Interviewer: A phenylalanine sits in one of the target's helices, a greasy ring close to a strand of mixed charged and hydrophobic residues. The protein is annotated as dinitrogenase iron-molybdenum cofactor, from Mycoplasmatota, and the binder is a nanobody.

The target sequence is: MKIALTCDHDMISEHFGHAPYFGIYEVKDNKYKLIEMIKSPGHQPGSLPKFLNELGINTLISGNMGDGAFRLFKEFGIEVIVGAKGRLDDVLKAFANGTLKSNNHVCTEHQHHHDHQH

The starting nanobody, numbered sequentially along its chain, is: QVQLVESGGGLVQAGGSLRLSCAASGSISRFNTMGWYRQAPGKQRELVAAITRSGVALYADSVKGRFTISRDNAKNTVYLQMNSLKPGDTAVYYCNLVFYRGGRVYDYWGQGTQVTVSS

Backbone model:
């Protein structure tokens, strides 16, 4: 399977929208391999999720993420793991071994629907 | 130890075309992304297009449908075909190369090539 991680040096970037790079990895048989390191194209609404979808990723692993980006990934059928922290190697090992957990700190429209829109 | 050599800039009338080239040389990881950024006077440098080694391209909205990025992996060369040029495309265009090696990200830039589109 192909996954993307938000990268800042050798660490997970703590915010999806501000990640300087994305690492694209192949994960197979509890192992991972870097395919490509991509410089973020910068901020345009919706452009990052669309770009990552065109790369054919199955899963995005990120720190914090806004509701708009989360919704676009769901529309594309991309699984999202949010709230990841720490070294890229540690996060990749946890994902490949099936022990990485999403912490669900994504701002959901269900809980904050009217407050977020206003 | 990486060198980027840009070529193909110049003066062109609106509606015209130009093709930029950028050849990368030196100690480069096989897994890399190349692209083009531009900077007009008094403005910030902005993405024009980027292409992964596997051939996936991303474009700025302002150039979609007019510009095409491509690459020749054997030559480590990226091309930008610019069609239907507008005066607003006038800028210095910079080649960019990004790769990952030894736990580090390497991010290189060319010296830039001027593109001027006259009305």

How should I read the results?

Designer: Every structure and outcome is a model's prediction, and experiments might disagree. Each mutant is compared with its parent, the best design so far. The starting nanobody has no reliably predicted position on the target.

Interviewer: What does Tyr100Trp do, in the nanobody's CDR3 loop?

Designer: Predicted binding is essentially unchanged. Tryptophan offers a larger aromatic surface, but the placement stays uncertain, and the parent stands.

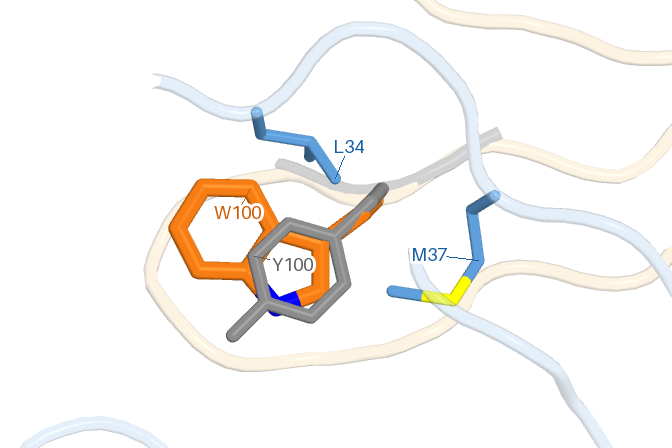
Tyr100Trp near target Leu34 and Met37, with the old side chain gray, the new one orange and target residues blue. Only one of the repeated predictions is pictured each time, with dashes for its possible hydrogen bonds; a bond that most other predictions lack is treated as absent in the text.

Interviewer: And Ser54Tyr, in CDR2?

Designer: The modelled interaction gets weaker. A small hydroxyl side chain becomes a bulky ring, though neither version docks convincingly enough to show why that matters.

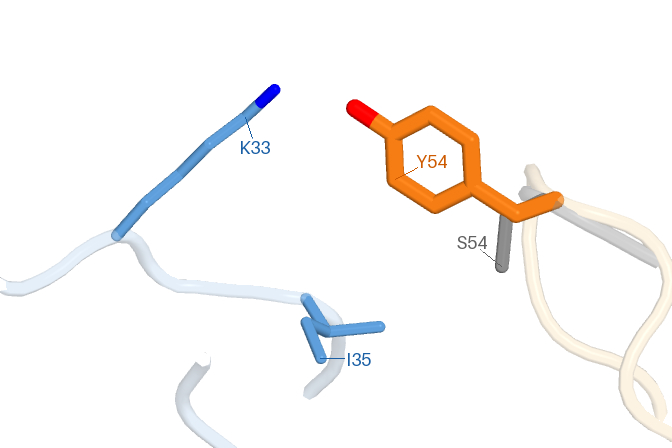
Ser54Tyr near target Lys33 and Ile35, with the old binder laid onto the new pose.

Interviewer: What about Thr33Val in CDR1, together with Tyr100Phe?

Designer: That pair is expected to hurt. Each mutation removes a hydroxyl while roughly preserving shape. Lost hydrogen bonding is conceivable, but there are no dependable contacts to check.

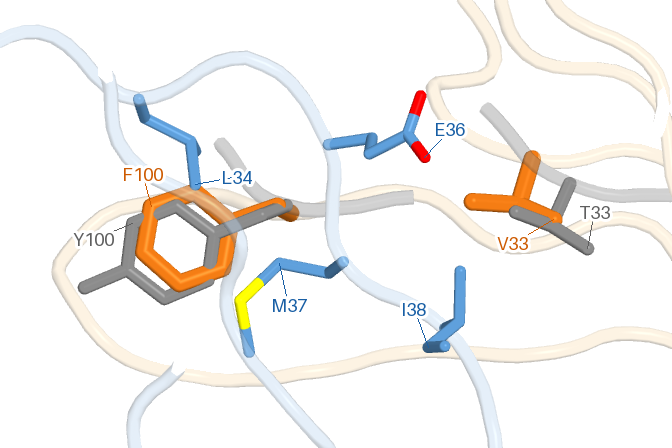
Thr33Val/Tyr100Phe near target Leu34, Glu36, Met37 and Ile38.

Interviewer: How does Thr52Arg fare, in CDR2?

Designer: It is a poorer predicted binder. A long, positively charged side chain replaces a compact one, and the nanobody still finds no clear resting place.

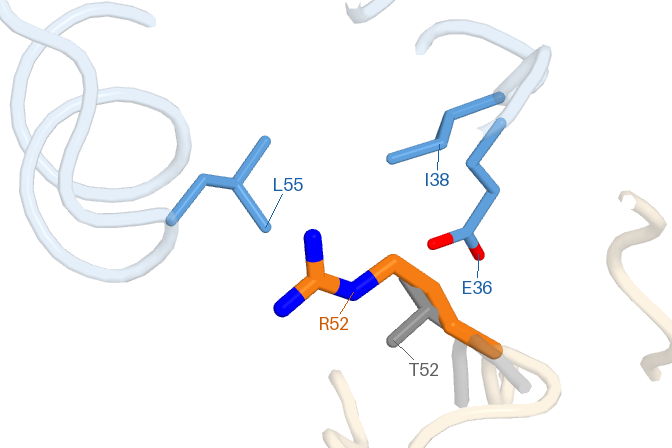
Thr52Arg near target Glu36, Ile38 and Leu55.

Interviewer: And Asp107Asn, in CDR3?

Designer: It is predicted to diminish binding. The shape barely changes, so losing the negative charge may be the cause, though the uncertain docking identifies no partner.

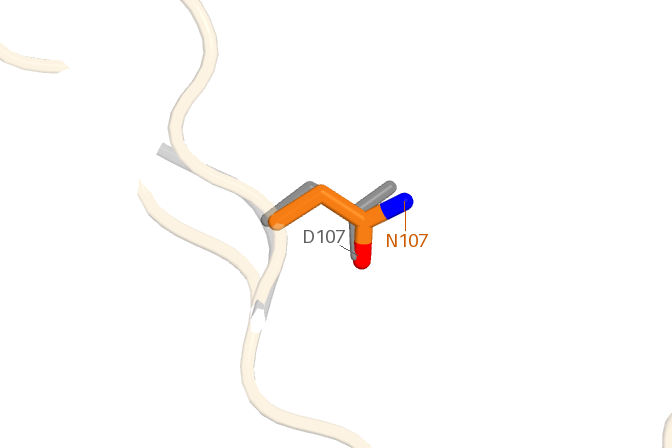
Asp107Asn, with the old binder laid onto the new pose and no target residue close enough to draw.

Interviewer: What happens with Asn32Gln/Thr33Leu, both in CDR1?

Designer: The modelled interface deteriorates. Both side chains lengthen and position 33 again loses its hydroxyl, but the placement is too doubtful to blame either. We keep the starting sequence.

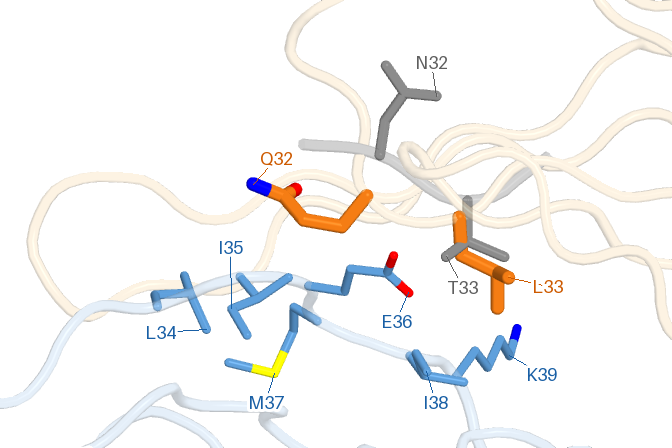
Asn32Gln/Thr33Leu beside the target stretch from Leu34 to Lys39.

Interviewer: Suppose Ser54Tyr is combined with Tyr100Met?

Designer: Predicted binding stays about level. Since Ser54Tyr alone is unfavorable, the flexible methionine may offset it, but no trustworthy pose shows how. Neither mutation is kept.

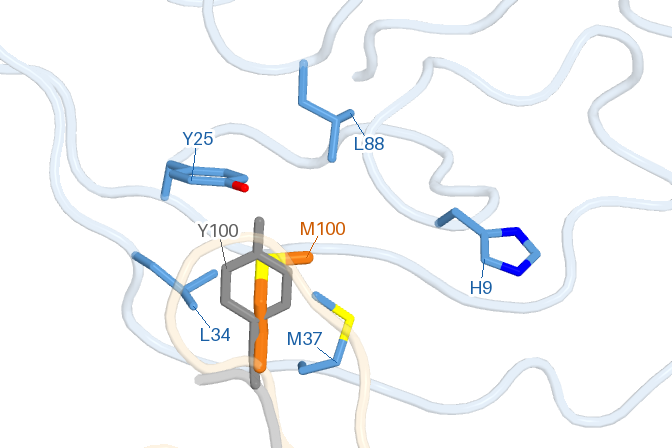
Tyr100Met near target His9, Tyr25, Leu34, Met37 and Leu88.

Interviewer: What about Leu58Phe in CDR2, with Phe99Leu in CDR3?

Designer: The modelled interaction gets much stronger, and this mutant becomes the parent. The nanobody now has a well-defined position, with its Phe58 against target Pro41, Gln44, Ser47 and Phe51, that helical phenylalanine. A flat ring plausibly suits a patch formed by a proline and another aromatic. The nanobody's Leu99 makes no consistent contact, yet removing its former ring could also matter, so the credit belongs to the pair.

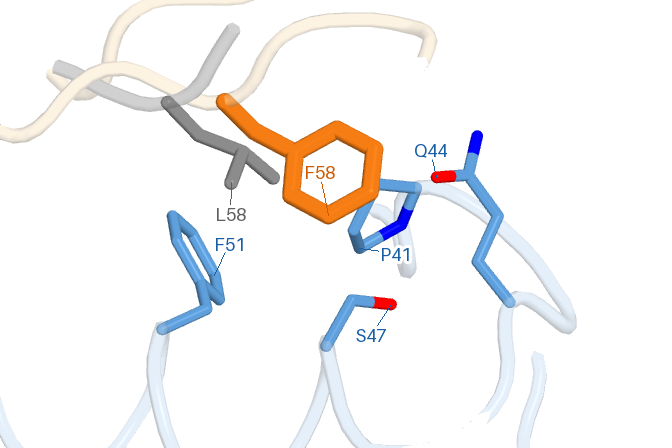
Leu58Phe with target Pro41, Gln44, Ser47 and Phe51.

Interviewer: From there, what does Phe58Asp/Tyr59Phe do in CDR2?

Designer: It is expected to hurt badly, and the defined pose disappears. The parent's Phe58 covers the patch around target Pro41 and Phe51, while its Tyr59 only grazes target Gln44. Putting a small, charged aspartate on that largely nonpolar surface is the likelier problem, although the mutations aren't separated.

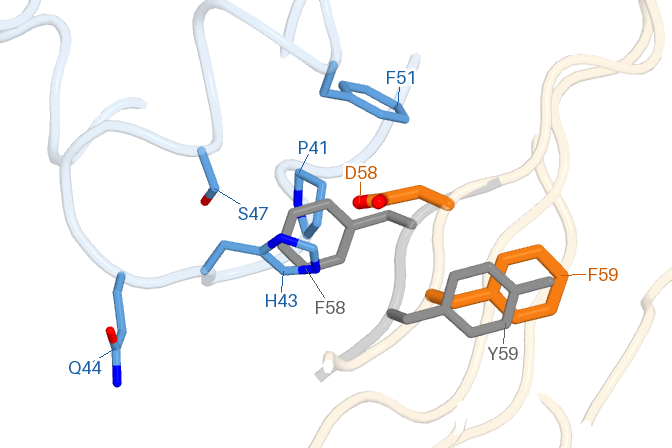
Phe58Asp/Tyr59Phe near target Pro41, His43, Gln44, Ser47 and Phe51.

Interviewer: And Val98Glu, in CDR3?

Designer: This is a far poorer predicted binder. The parent's Val98 rests against target Lys39, so glutamate might seem a natural charge partner, but the docking becomes unreliable. Perhaps there is too little room for a longer side chain, or burying its charge costs too much.

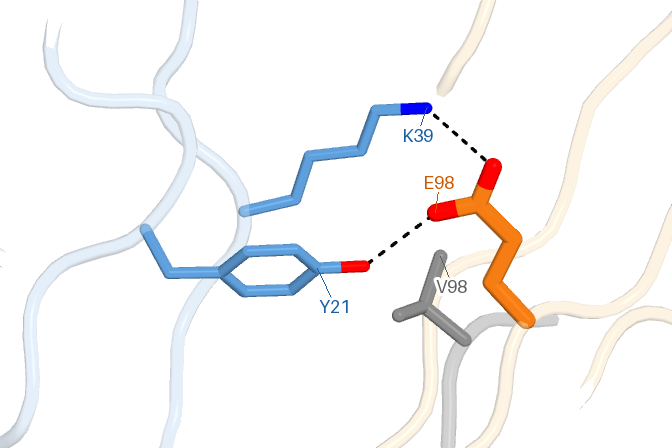
Val98Glu near target Tyr21 and Lys39.

Interviewer: How about Val56Ile/Ala57Thr, in CDR2?

Designer: The modelled interface deteriorates. The parent's Val56 lies against Phe51, Glu54 and Leu55 on the target helix, whereas isoleucine keeps only Leu55. Ala57 brushes target Phe51 and Glu54, but threonine holds no steady contact. The nanobody also loses Thr52's packing on Phe51, Phe58's packing on Gln44, and the hydrogen bond from Arg53's backbone to Glu36. The added bulk seems to unseat the loop.

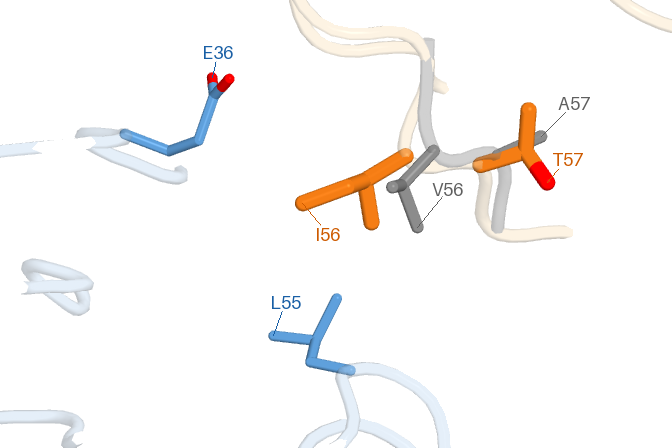
Val56Ile/Ala57Thr near target Glu36 and Leu55, with the old binder laid onto the new pose.

Interviewer: What comes of Asn32Leu/Phe58His?

Designer: The pair is predicted to diminish binding. Nanobody position 32 only skims target Glu36 either way. His58 still meets target Pro41 and Phe51 but loses Gln44 and Ser47, suggesting that a smaller, more polar ring covers the patch less well. Nanobody Thr33 gains a hydrogen bond to the backbone of target Met37, without rescuing the mutant.

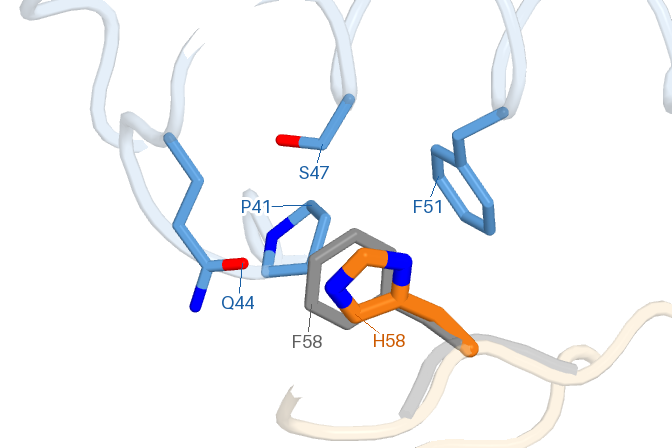
Phe58His with target Pro41, Gln44, Ser47 and Phe51.

Interviewer: And Val98Gly?

Designer: The modelled interface improves greatly, giving us a new parent. Valine's packing against target Lys39 gives way to glycine's faint contact with Tyr21 and Lys39. The gains appear elsewhere: nanobody Thr33 now packs against Lys39 and hydrogen-bonds to its backbone, and framework Asp61 hydrogen-bonds to target Gln44. I infer that removing the side chain lets the surfaces settle together, which also fits the result with glutamate.

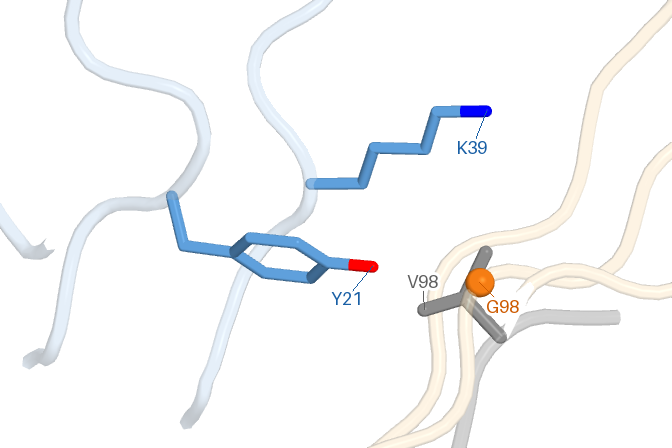
Val98Gly with target Tyr21 and Lys39.

Interviewer: What does Ser54Thr do to that parent?

Designer: The modelled interaction gets weaker, so serine stays. Both residues hydrogen-bond to target Glu36 through backbone and side chain. The contacts therefore don't explain the cost of the extra methyl group.

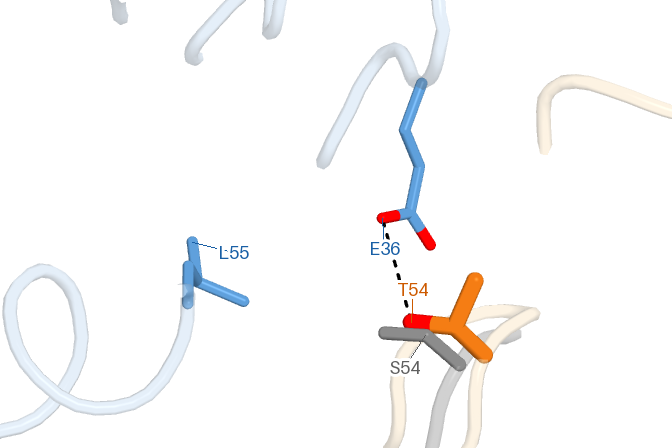
Ser54Thr with target Glu36 and Leu55.

Interviewer: And Asn96Ile, at the base of CDR3?

Designer: Predicted binding hardly moves. Asparagine's hydrogen bond to target Lys39 becomes packing by isoleucine. Target Tyr21 gains hydrogen bonds from the nanobody's Leu99 backbone and Asp107, and target His9 gains one from the Val105 backbone, while nanobody Asp61 loses its bond to Gln44. The exchanges apparently balance, and Asn96 is retained.

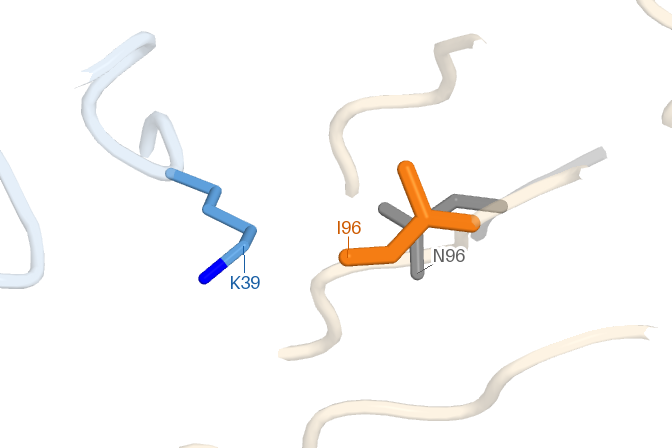
Asn96Ile with target Lys39.

Interviewer: What about Thr52Tyr/Phe58Leu?

Designer: It is a much poorer predicted binder. Tyr52 keeps threonine's packing on target Ile38 and Phe51 and adds a hydrogen bond to the Lys39 backbone, while Leu58 keeps Pro41 and Phe51 but loses Gln44 and Ser47. The whole nanobody shifts. Its Asn32 and Leu99 pick up contacts with target Tyr21, but its Phe31 leaves Leu34, Ile35 and Glu36, and its Lys64 approaches the like-charged target Lys50. Extra bulk at 52, reduced coverage at 58, or both could be responsible.

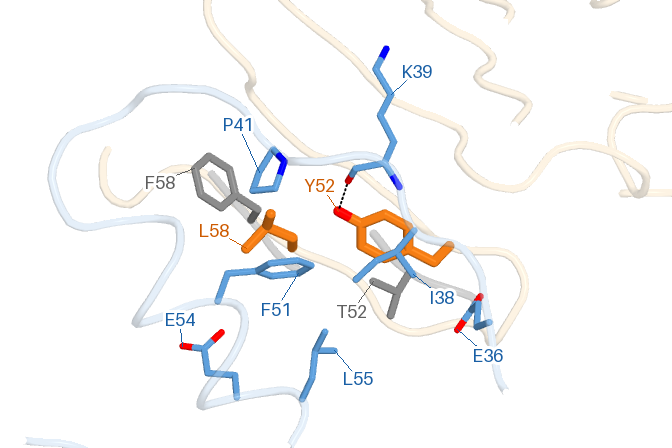
Thr52Tyr/Phe58Leu with target Glu36, Ile38, Lys39, Pro41, Phe51, Glu54 and Leu55.

Interviewer: Which design comes out best overall?

Designer: The one carrying Leu58Phe/Val98Gly/Phe99Leu. It is a far better predicted binder than the start, with a confidently modelled interface.

Its sequence is: QVQLVESGGGLVQAGGSLRLSCAASGSISRFNTMGWYRQAPGKQRELVAAITRSGVAFYADSVKGRFTISRDNAKNTVYLQMNSLKPGDTAVYYCNLGLYRGGRVYDYWGQGTQVTVSS

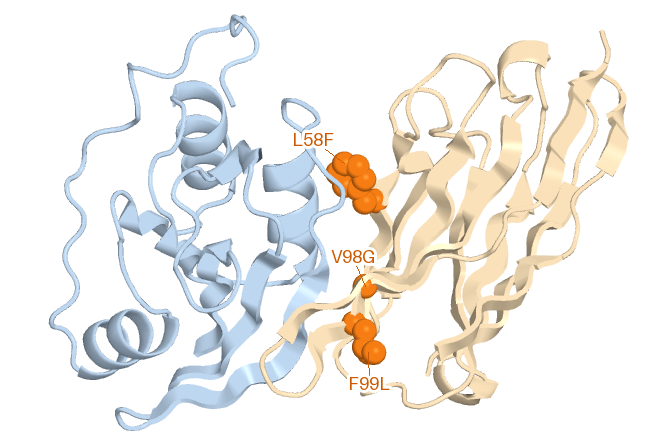
The final complex, with the target pale blue, the binder pale orange and side chains that differ from the start as orange spheres.

Interviewer: So what does this target want from a binder?

Designer: The predictions favor close coverage of the target's Phe51 by CDR2: phenylalanine at nanobody position 58, also reaching Pro41, with compact Thr52 and Val56 alongside. Nearby, the nanobody's Leu47 meets Pro41, and its Asp61 and Tyr59 backbone hydrogen-bond to Gln44.

Along the target strand, they favor aromatic packing by the nanobody's Phe31 and Tyr100 around Leu34, and hydrogen bonds to Glu36 from its Ser54 and Arg53 backbone. Target Lys39 is held by Thr33, by a salt bridge from Asp107, and by Asn96, where isoleucine does about as well. Glycine at 98 appears to leave the room this needs.

They disfavor glutamate at 98 and even a little extra bulk at 54. Judging from paired mutations, it also seems best to avoid enlarging 52, 56 and 57, or putting smaller or more polar side chains at 58.